# Substitutions in a nanobody against a DUF4351 protein

The target is a DUF4351 domain-containing protein from Cyanophyceae.

Target sequence: MGGVIDMEEAPMYQEIMKRGKLEIIFRQINRRFGVISPELESQIQELSNQQLDALVDVFLDFSQASDLVNWMANQE

Starting nanobody, numbered sequentially along the chain: QVQLVETGGGLVQAGGSLRLSCAASGNISSINVMGWFRQAPGKQRELVAAIWNSGSTLYADSVKGRFTISRDNTKGSVYLQMNSLKPEDTAVYYCAAFVFGDGRDVAEYWGRGTQVTVSS

A model of the two together, with the target as the first chain:
């Protein structure tokens, strides 16, 4: 079995990871904050894998939906 | 833990068809996405097709229109119907399952692979 590193660079493997992470983060957002605006949802869907990992790392520190909005505003 | 067993590989002539099966056992309710990857000698492992619990699918461009991924929710099985096979489809085909948690970690489970050989 080859190393995970080789597959992590493959575009299609990255697509699986992105779609899986998005599914989880939207579930967590809805559970904690309820329905968010379509604009915010669209912005989150456009995050890179690296940005999604960063969001996952800090999500537990959010206390309210405005924390998510502010975090997104600081992303490029 | 999840265990994956592939069946259905073999030797087939170009233009022919094969159907691969993957049986998952263990904690199969935790699986978010299952799929098929393949690896030809000297090449990197590549995605063939994936299917999410939602029924959403993803296919490599090289197999679109020829291969179909499907699943049996009641058996925890995933299938790959391979039609119009070409010699370049020759590879070891691996079943994979991915479990996404709340953190950034993803658990990956892989089968041992099944050989598909397409002769011209």

All structures and effects on binding described here are computed, and none has been tested by experiment.

## Round 1

The substitution p.Trp52Thr replaces a large aromatic residue in the binder's CDR2 that rests against target Ile16 and Arg19. With this change, affinity for the target will probably increase.

Thr52 keeps both contacts and adds a hydrogen bond to target Glu23, as does the backbone of binder Ser54. The smaller, hydroxyl-bearing side chain likely lets the loop settle beside this carboxylate. Although binder Asp102 loses its hydrogen bond to target Gln28, the variant becomes the parent, the design on which further substitutions are made.

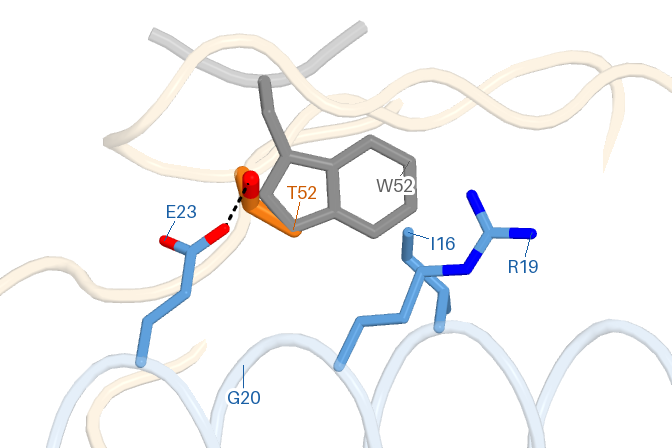
The p.Trp52Thr site, with the old side chain in gray, the new one in orange, and target Ile16, Arg19, Gly20 and Glu23 in blue. Dashes in these pictures mark polar contacts in a single prediction; the description keeps to bonds found in a majority of the models.

## Round 2

In p.Thr52Trp + p.Val99Ser + p.Arg104Ser + p.Glu108Asp, the binder residues replaced are Thr52, bonded to target Glu23; Val99, with no lasting contact; Arg104, against target Asp53; and Glu108, hydrogen-bonded to target Tyr13. By the model's reckoning, the variant is a much weaker binder than the parent.

No reliable bound structure emerges. Undoing round 1 plausibly contributes, but the individual effects cannot be separated.

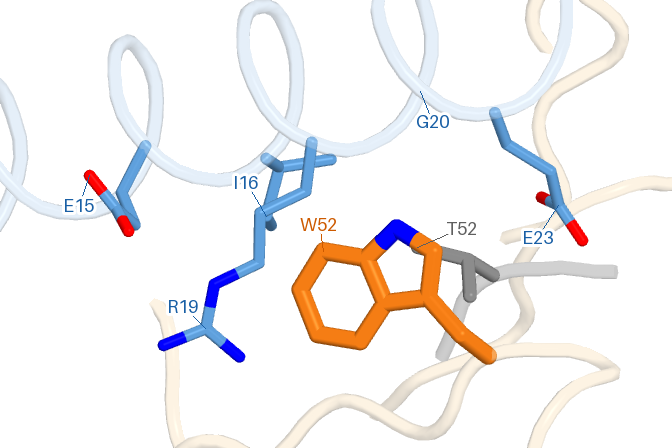
The p.Thr52Trp site with target Glu15, Ile16, Arg19, Gly20 and Glu23.

## Round 3

This round tests p.Asn32Leu + p.Thr57Leu + p.Leu58Phe + p.Phe100Ile. Binder Asn32 touches target Ile24, and the Thr57 backbone bonds to target Arg19. Leu58 lies against target Met12, Glu15 and Ile16, and Phe100 against target Met17, Gly20, Lys21 and Ile24. In the presence of these substitutions, predicted binding appears greatly diminished.

The model cannot place the variant with confidence. Reshaping several side chains along the target helix may spoil the fit, though no single one can be blamed.

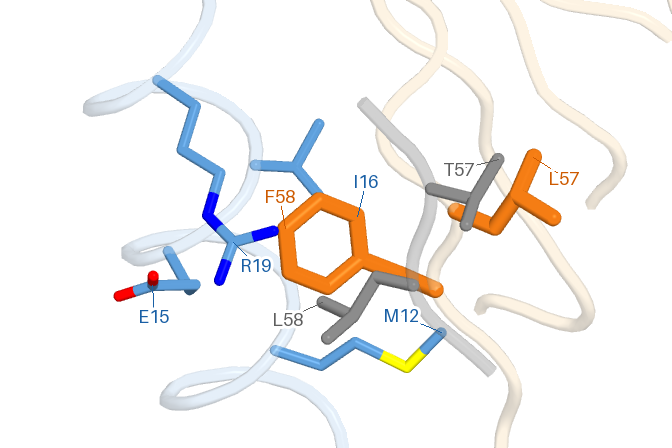
The p.Thr57Leu + p.Leu58Phe sites with target Met12, Glu15, Ile16 and Arg19.

## Round 4

The substitution p.Ser54Trp alters a CDR2 serine that hydrogen-bonds to target Glu23 through both backbone and side chain. The variant's computed affinity, set against the parent, comes out far behind.

Its position on the target is uncertain. Tryptophan removes the hydroxyl and adds considerable bulk, either of which could disrupt the bonding to Glu23.

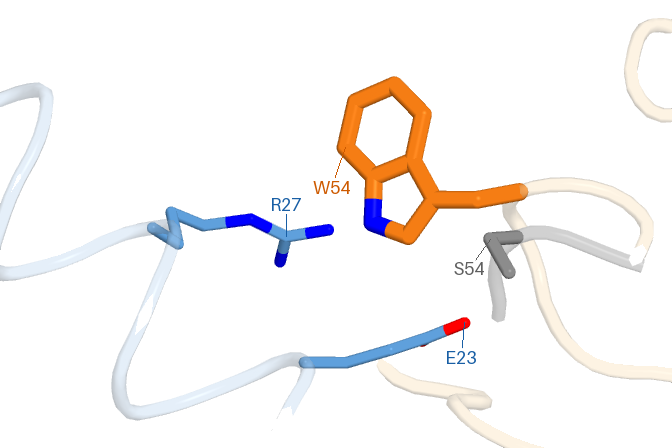
The p.Ser54Trp site with target Glu23 and Arg27.

## Round 5

The set p.Thr52Trp + p.Asn53Asp + p.Val99Ser + p.Arg104Ser changes binder Thr52 and Asn53, which respectively bond to and graze target Glu23. Val99 has no steady partner, and Arg104 touches target Asp53. With these substitutions, affinity is expected to decrease sharply.

Again there is no dependable complex to inspect. The substitutions shared with round 2 are suspects, and a new negative charge near target Glu23 may add repulsion. The round 1 design remains the parent.

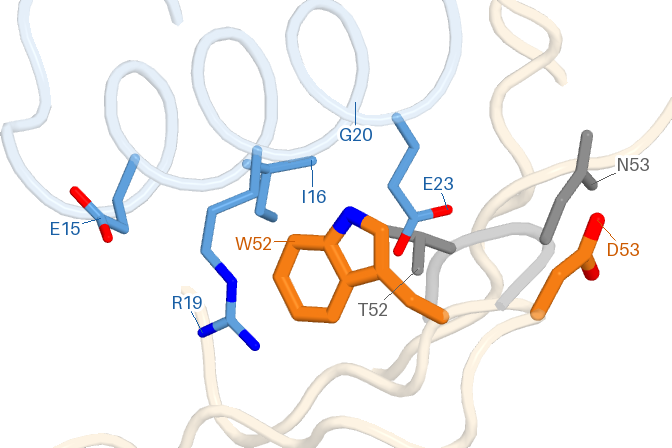
The p.Thr52Trp + p.Asn53Asp sites with target Ile16, Arg19 and Glu23.

## Round 6

In p.Asn32Tyr + p.Leu58Val + p.Asp102Gln + p.Gly103Pro, all three CDRs change. Binder Asn32 touches target Ile24, and Leu58 meets target Met12, Glu15 and Ile16. Asp102 has no lasting contact, while Gly103 skims target Val56 and Asp57. By the model's reckoning, this variant is a stronger binder than the parent.

Tyr32 spreads across target Met17, Gly20, Lys21 and Ile24, while binder Phe100 leaves Met17. Val58 retains target Met12 and Ile16, Gln102 finds no steady partner, and Pro103 grazes target Asp57. Glycine's lack of a side chain may leave room for the tyrosine ring on the helix, and proline may stiffen CDR3, but neither effect is isolated here. All four substitutions pass into the new parent.

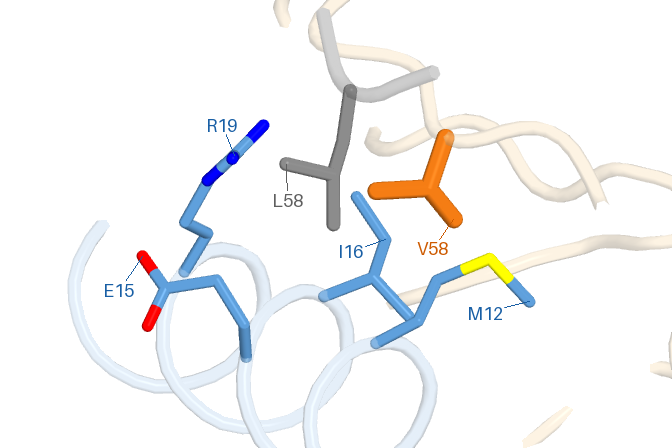
The p.Leu58Val site with target Met12, Glu15, Ile16 and Arg19.

## Round 7

The substitution p.Phe100Gln removes a CDR3 ring that now sits among target Lys21, Ile24, Ile25, Leu52, Asp53 and Val56. In its presence, modelled binding appears essentially unaffected.

Gln100 keeps the Val56 contact and hydrogen-bonds to target Asp53, and binder Ser56 regains a bond to target Arg19 lost in round 6. These polar gains may offset the lost packing. The parent keeps Phe100.

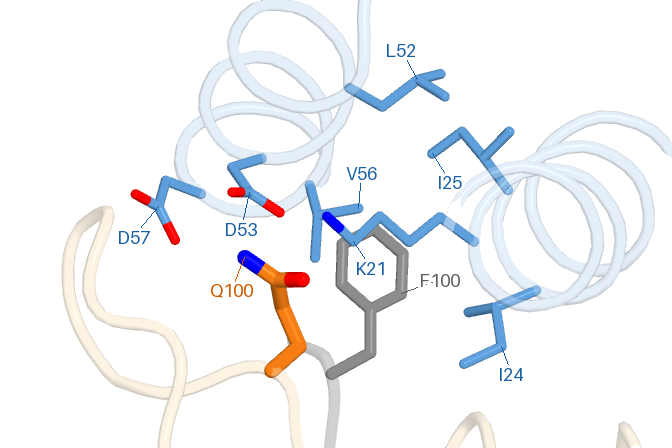
The p.Phe100Gln site with target Lys21, Ile24, Asp53 and Val56.

## Round 8

With p.Phe100Arg, the same ring, lying between target Ile24, Asp53, Val56 and their neighbors, gives way to a long, positively charged side chain. The predicted affinity of the variant, set against the parent, comes out ahead.

Arg100 forms salt bridges with target Asp53 and Asp57, bonds to the Asp53 backbone, and still touches Ile24 and Val56. Arginine seems to suit this mixed surface because its aliphatic stem packs while its charged tip pairs with the acids. Elsewhere, binder Gln102 gains a hydrogen bond to target Gln28, and binder Ser56 one to target Arg19. This variant becomes the parent.

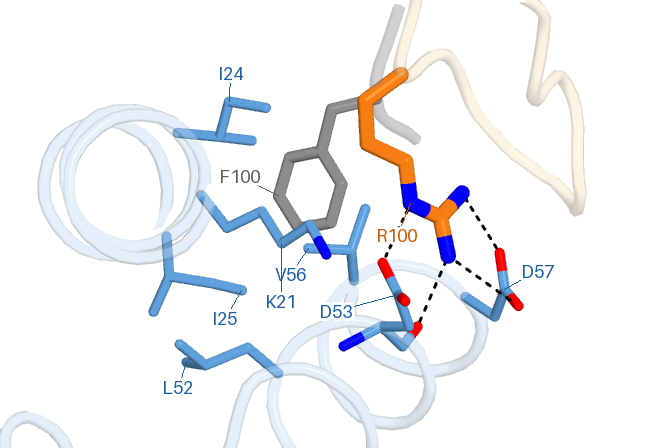
The p.Phe100Arg site with target Ile24, Asp53, Val56 and Asp57.

## Round 9

The substitution p.Pro103Asn replaces a CDR3 proline that only brushes target Asp57. In that event, affinity is predicted to fall steeply.

Asn103 has no stable contact. Binder Arg100 separates from target Ile24, and framework residues Gln44 and Ala60 leave target Val4 and Met12, respectively. Such scattered losses suggest that proline acts by holding the loop's shape.

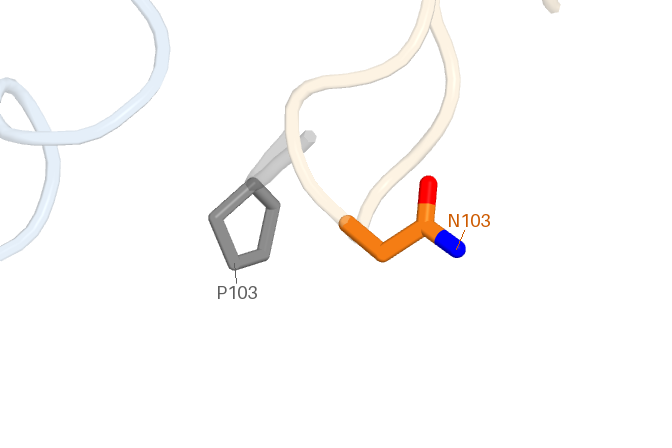
The p.Pro103Asn site, with the parent laid onto the variant's pose and no target residue near enough to draw.

## Round 10

This round combines p.Val58Gln + p.Tyr59Ile + p.Arg100Lys + p.Gln102Ile. Binder Val58 touches target Met12 and Ile16, Tyr59 grazes Met12, and Arg100 bridges target Asp53 and Asp57. Binder Gln102 bonds to target Gln28 and the Val56 backbone, and rests against Val56 and Leu60. The model rates the variant a far weaker binder than the parent.

Gln58 and Ile59 keep their predecessors' contacts. Lys100 preserves the salt bridges but loses target Ile24 and the bond to the Asp53 backbone, while Ile102 retains only target Leu60. The missing CDR3 hydrogen bonds are a plausible cause, although the simultaneous changes leave this unresolved.

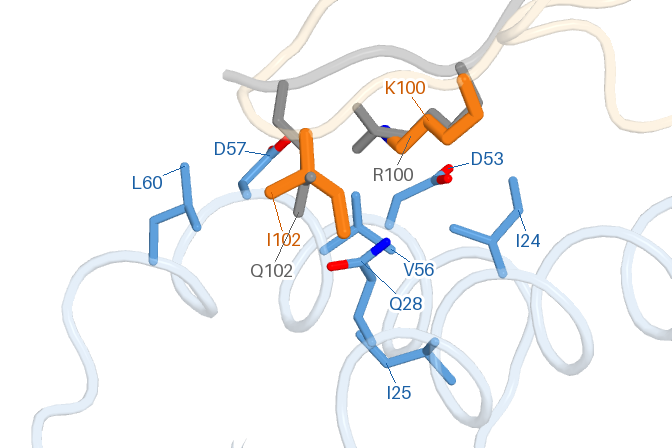
The p.Arg100Lys + p.Gln102Ile sites with target Ile24, Gln28, Asp53, Val56, Asp57 and Leu60.

## Round 11

In p.Ser54Asp, an acidic residue replaces the serine hydrogen-bonded to target Glu23. With aspartate present, computed binding appears strongly diminished.

Asp54 gains a salt bridge to target Arg19, yet both binder positions 52 and 54 lose their hydrogen bonds to Glu23. Repulsion between the carboxylates probably costs more than the new ion pair returns.

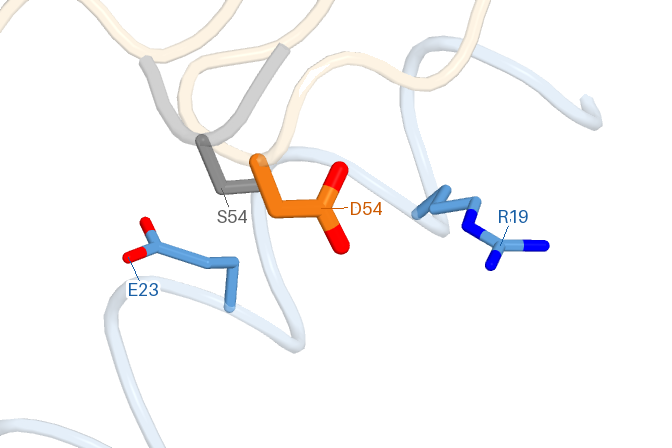
The p.Ser54Asp site with target Arg19 and Glu23.

## Round 12

The substitution p.Tyr59Trp enlarges a CDR2 residue in marginal contact with target Met12. Set against the parent, the variant's modelled affinity comes out about even.

Trp59 likewise only grazes Met12, and binder Ala60 loses its contact with that residue. The larger ring apparently finds no extra surface to cover, and it is not carried forward.

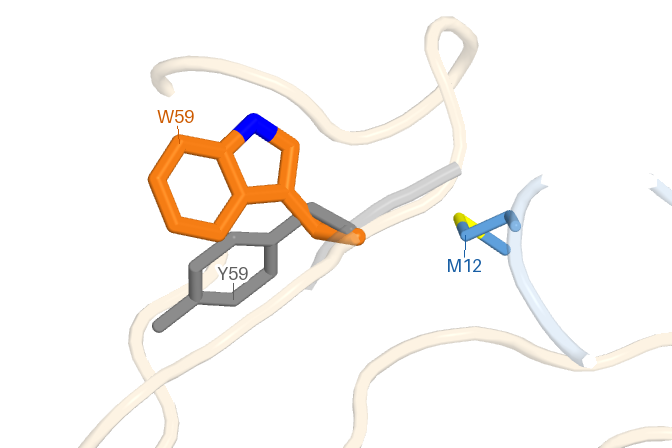
The p.Tyr59Trp site with target Met12.

## Round 13

With p.Pro103Asp, aspartate takes the place of the proline that skims target Asp57. Affinity for the target is then expected to decrease.

Asp103 makes no lasting contact, binder Gln102 loses its bond to target Gln28, and the same framework contacts disappear as in round 9. Loss of proline's rigidity could account for both rounds. Charge repulsion alone cannot, since neutral asparagine also fares poorly.

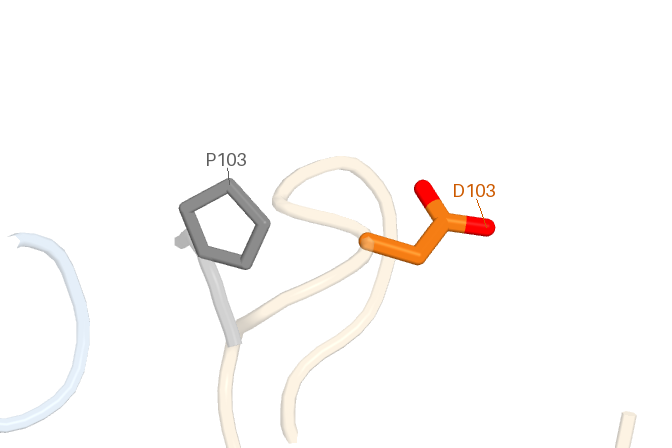
The p.Pro103Asp site, with the parent laid onto the variant's pose and no target residue near enough to draw.

## Round 14

The substitution p.Tyr59Leu exchanges the ring that brushes target Met12 for an aliphatic side chain. By the model's reckoning, the variant is about as good a binder as the parent.

Leu59 keeps the same slight contact, and the other contacts are unchanged. Together with round 12, this suggests that the side chain contributes little. The parent retains Tyr59.

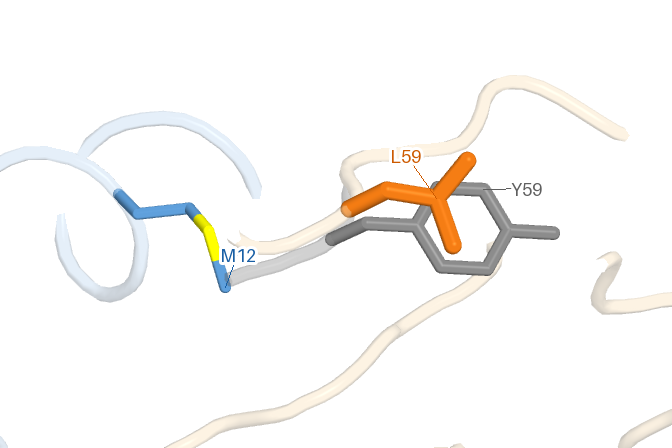
The p.Tyr59Leu site with target Met12.

## Round 15

In p.Asn53Lys, lysine replaces a CDR2 asparagine that lightly touches target Glu23. In its presence, predicted binding appears much reduced.

Lys53 still only grazes Glu23 and forms no salt bridge. Farther away, binder Gln44 leaves target Val4, and binder Gln102 and Arg104 lose hydrogen bonds to target Gln28 and Asp57, respectively. The binder may shift as a whole, but the local contacts do not explain why.

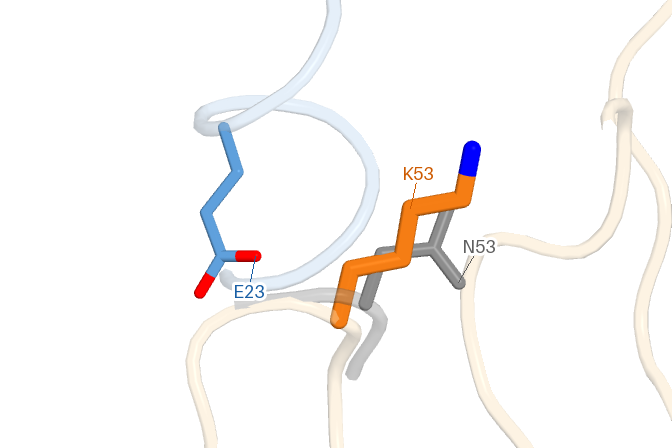
The p.Asn53Lys site with target Glu23.

## Round 16

The substitution p.Val33Arg changes a CDR1 valine that sits against target Ile16 and Met17. The variant's computed affinity comes out far behind the parent's.

The model settles on no trustworthy binding arrangement. A long, charged side chain probably cannot be accommodated on this hydrophobic patch, and Val33 stays.

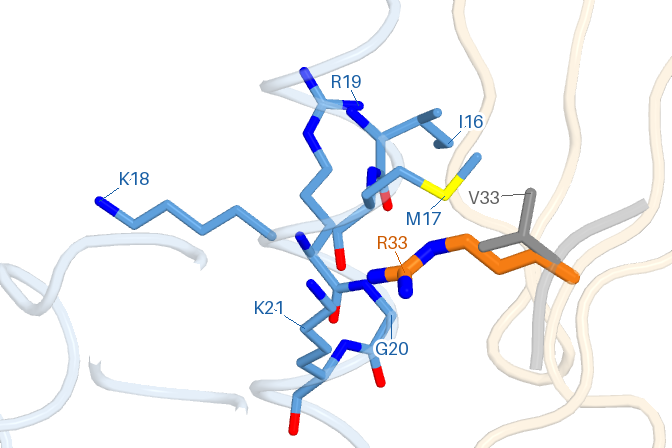
The p.Val33Arg variant laid onto the parent's pose, with target residues Ile16 through Lys21.

## What the target favors

The best design is the round 8 variant: QVQLVETGGGLVQAGGSLRLSCAASGNISSIYVMGWFRQAPGKQRELVAAITNSGSTVYADSVKGRFTISRDNTKGSVYLQMNSLKPEDTAVYYCAAFVRGQPRDVAEYWGRGTQVTVSS

It carries p.Asn32Tyr + p.Trp52Thr + p.Leu58Val + p.Phe100Arg + p.Asp102Gln + p.Gly103Pro. It is predicted to bind far better than the starting nanobody, with a confidently modelled interface.

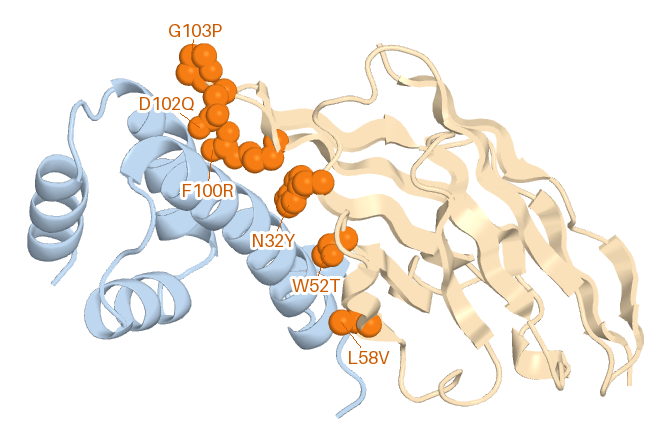
The whole final complex, with the target in pale blue, the binder in pale orange and the substituted side chains as orange spheres.

The predictions favor nonpolar and aromatic cover for the target helix from Met12 to Ile24, supplied by binder Tyr32, Val33, Val58 and Phe98 with framework Phe37 and Leu47. Beside target Glu23, they favor small hydroxyl-bearing residues, Thr52 and Ser54. In CDR3, they favor Arg100 against target Asp53 and Asp57, and Pro103, probably for loop shape. Binder Gln102 adds hydrogen bonds, though its contribution is never tested alone.

Binder position 59 tolerates tryptophan or leucine without predicted gain. The predictions argue against tryptophan at binder position 52 or 54, aspartate at 54, lysine at 53, arginine at 33, and asparagine or aspartate in place of Pro103.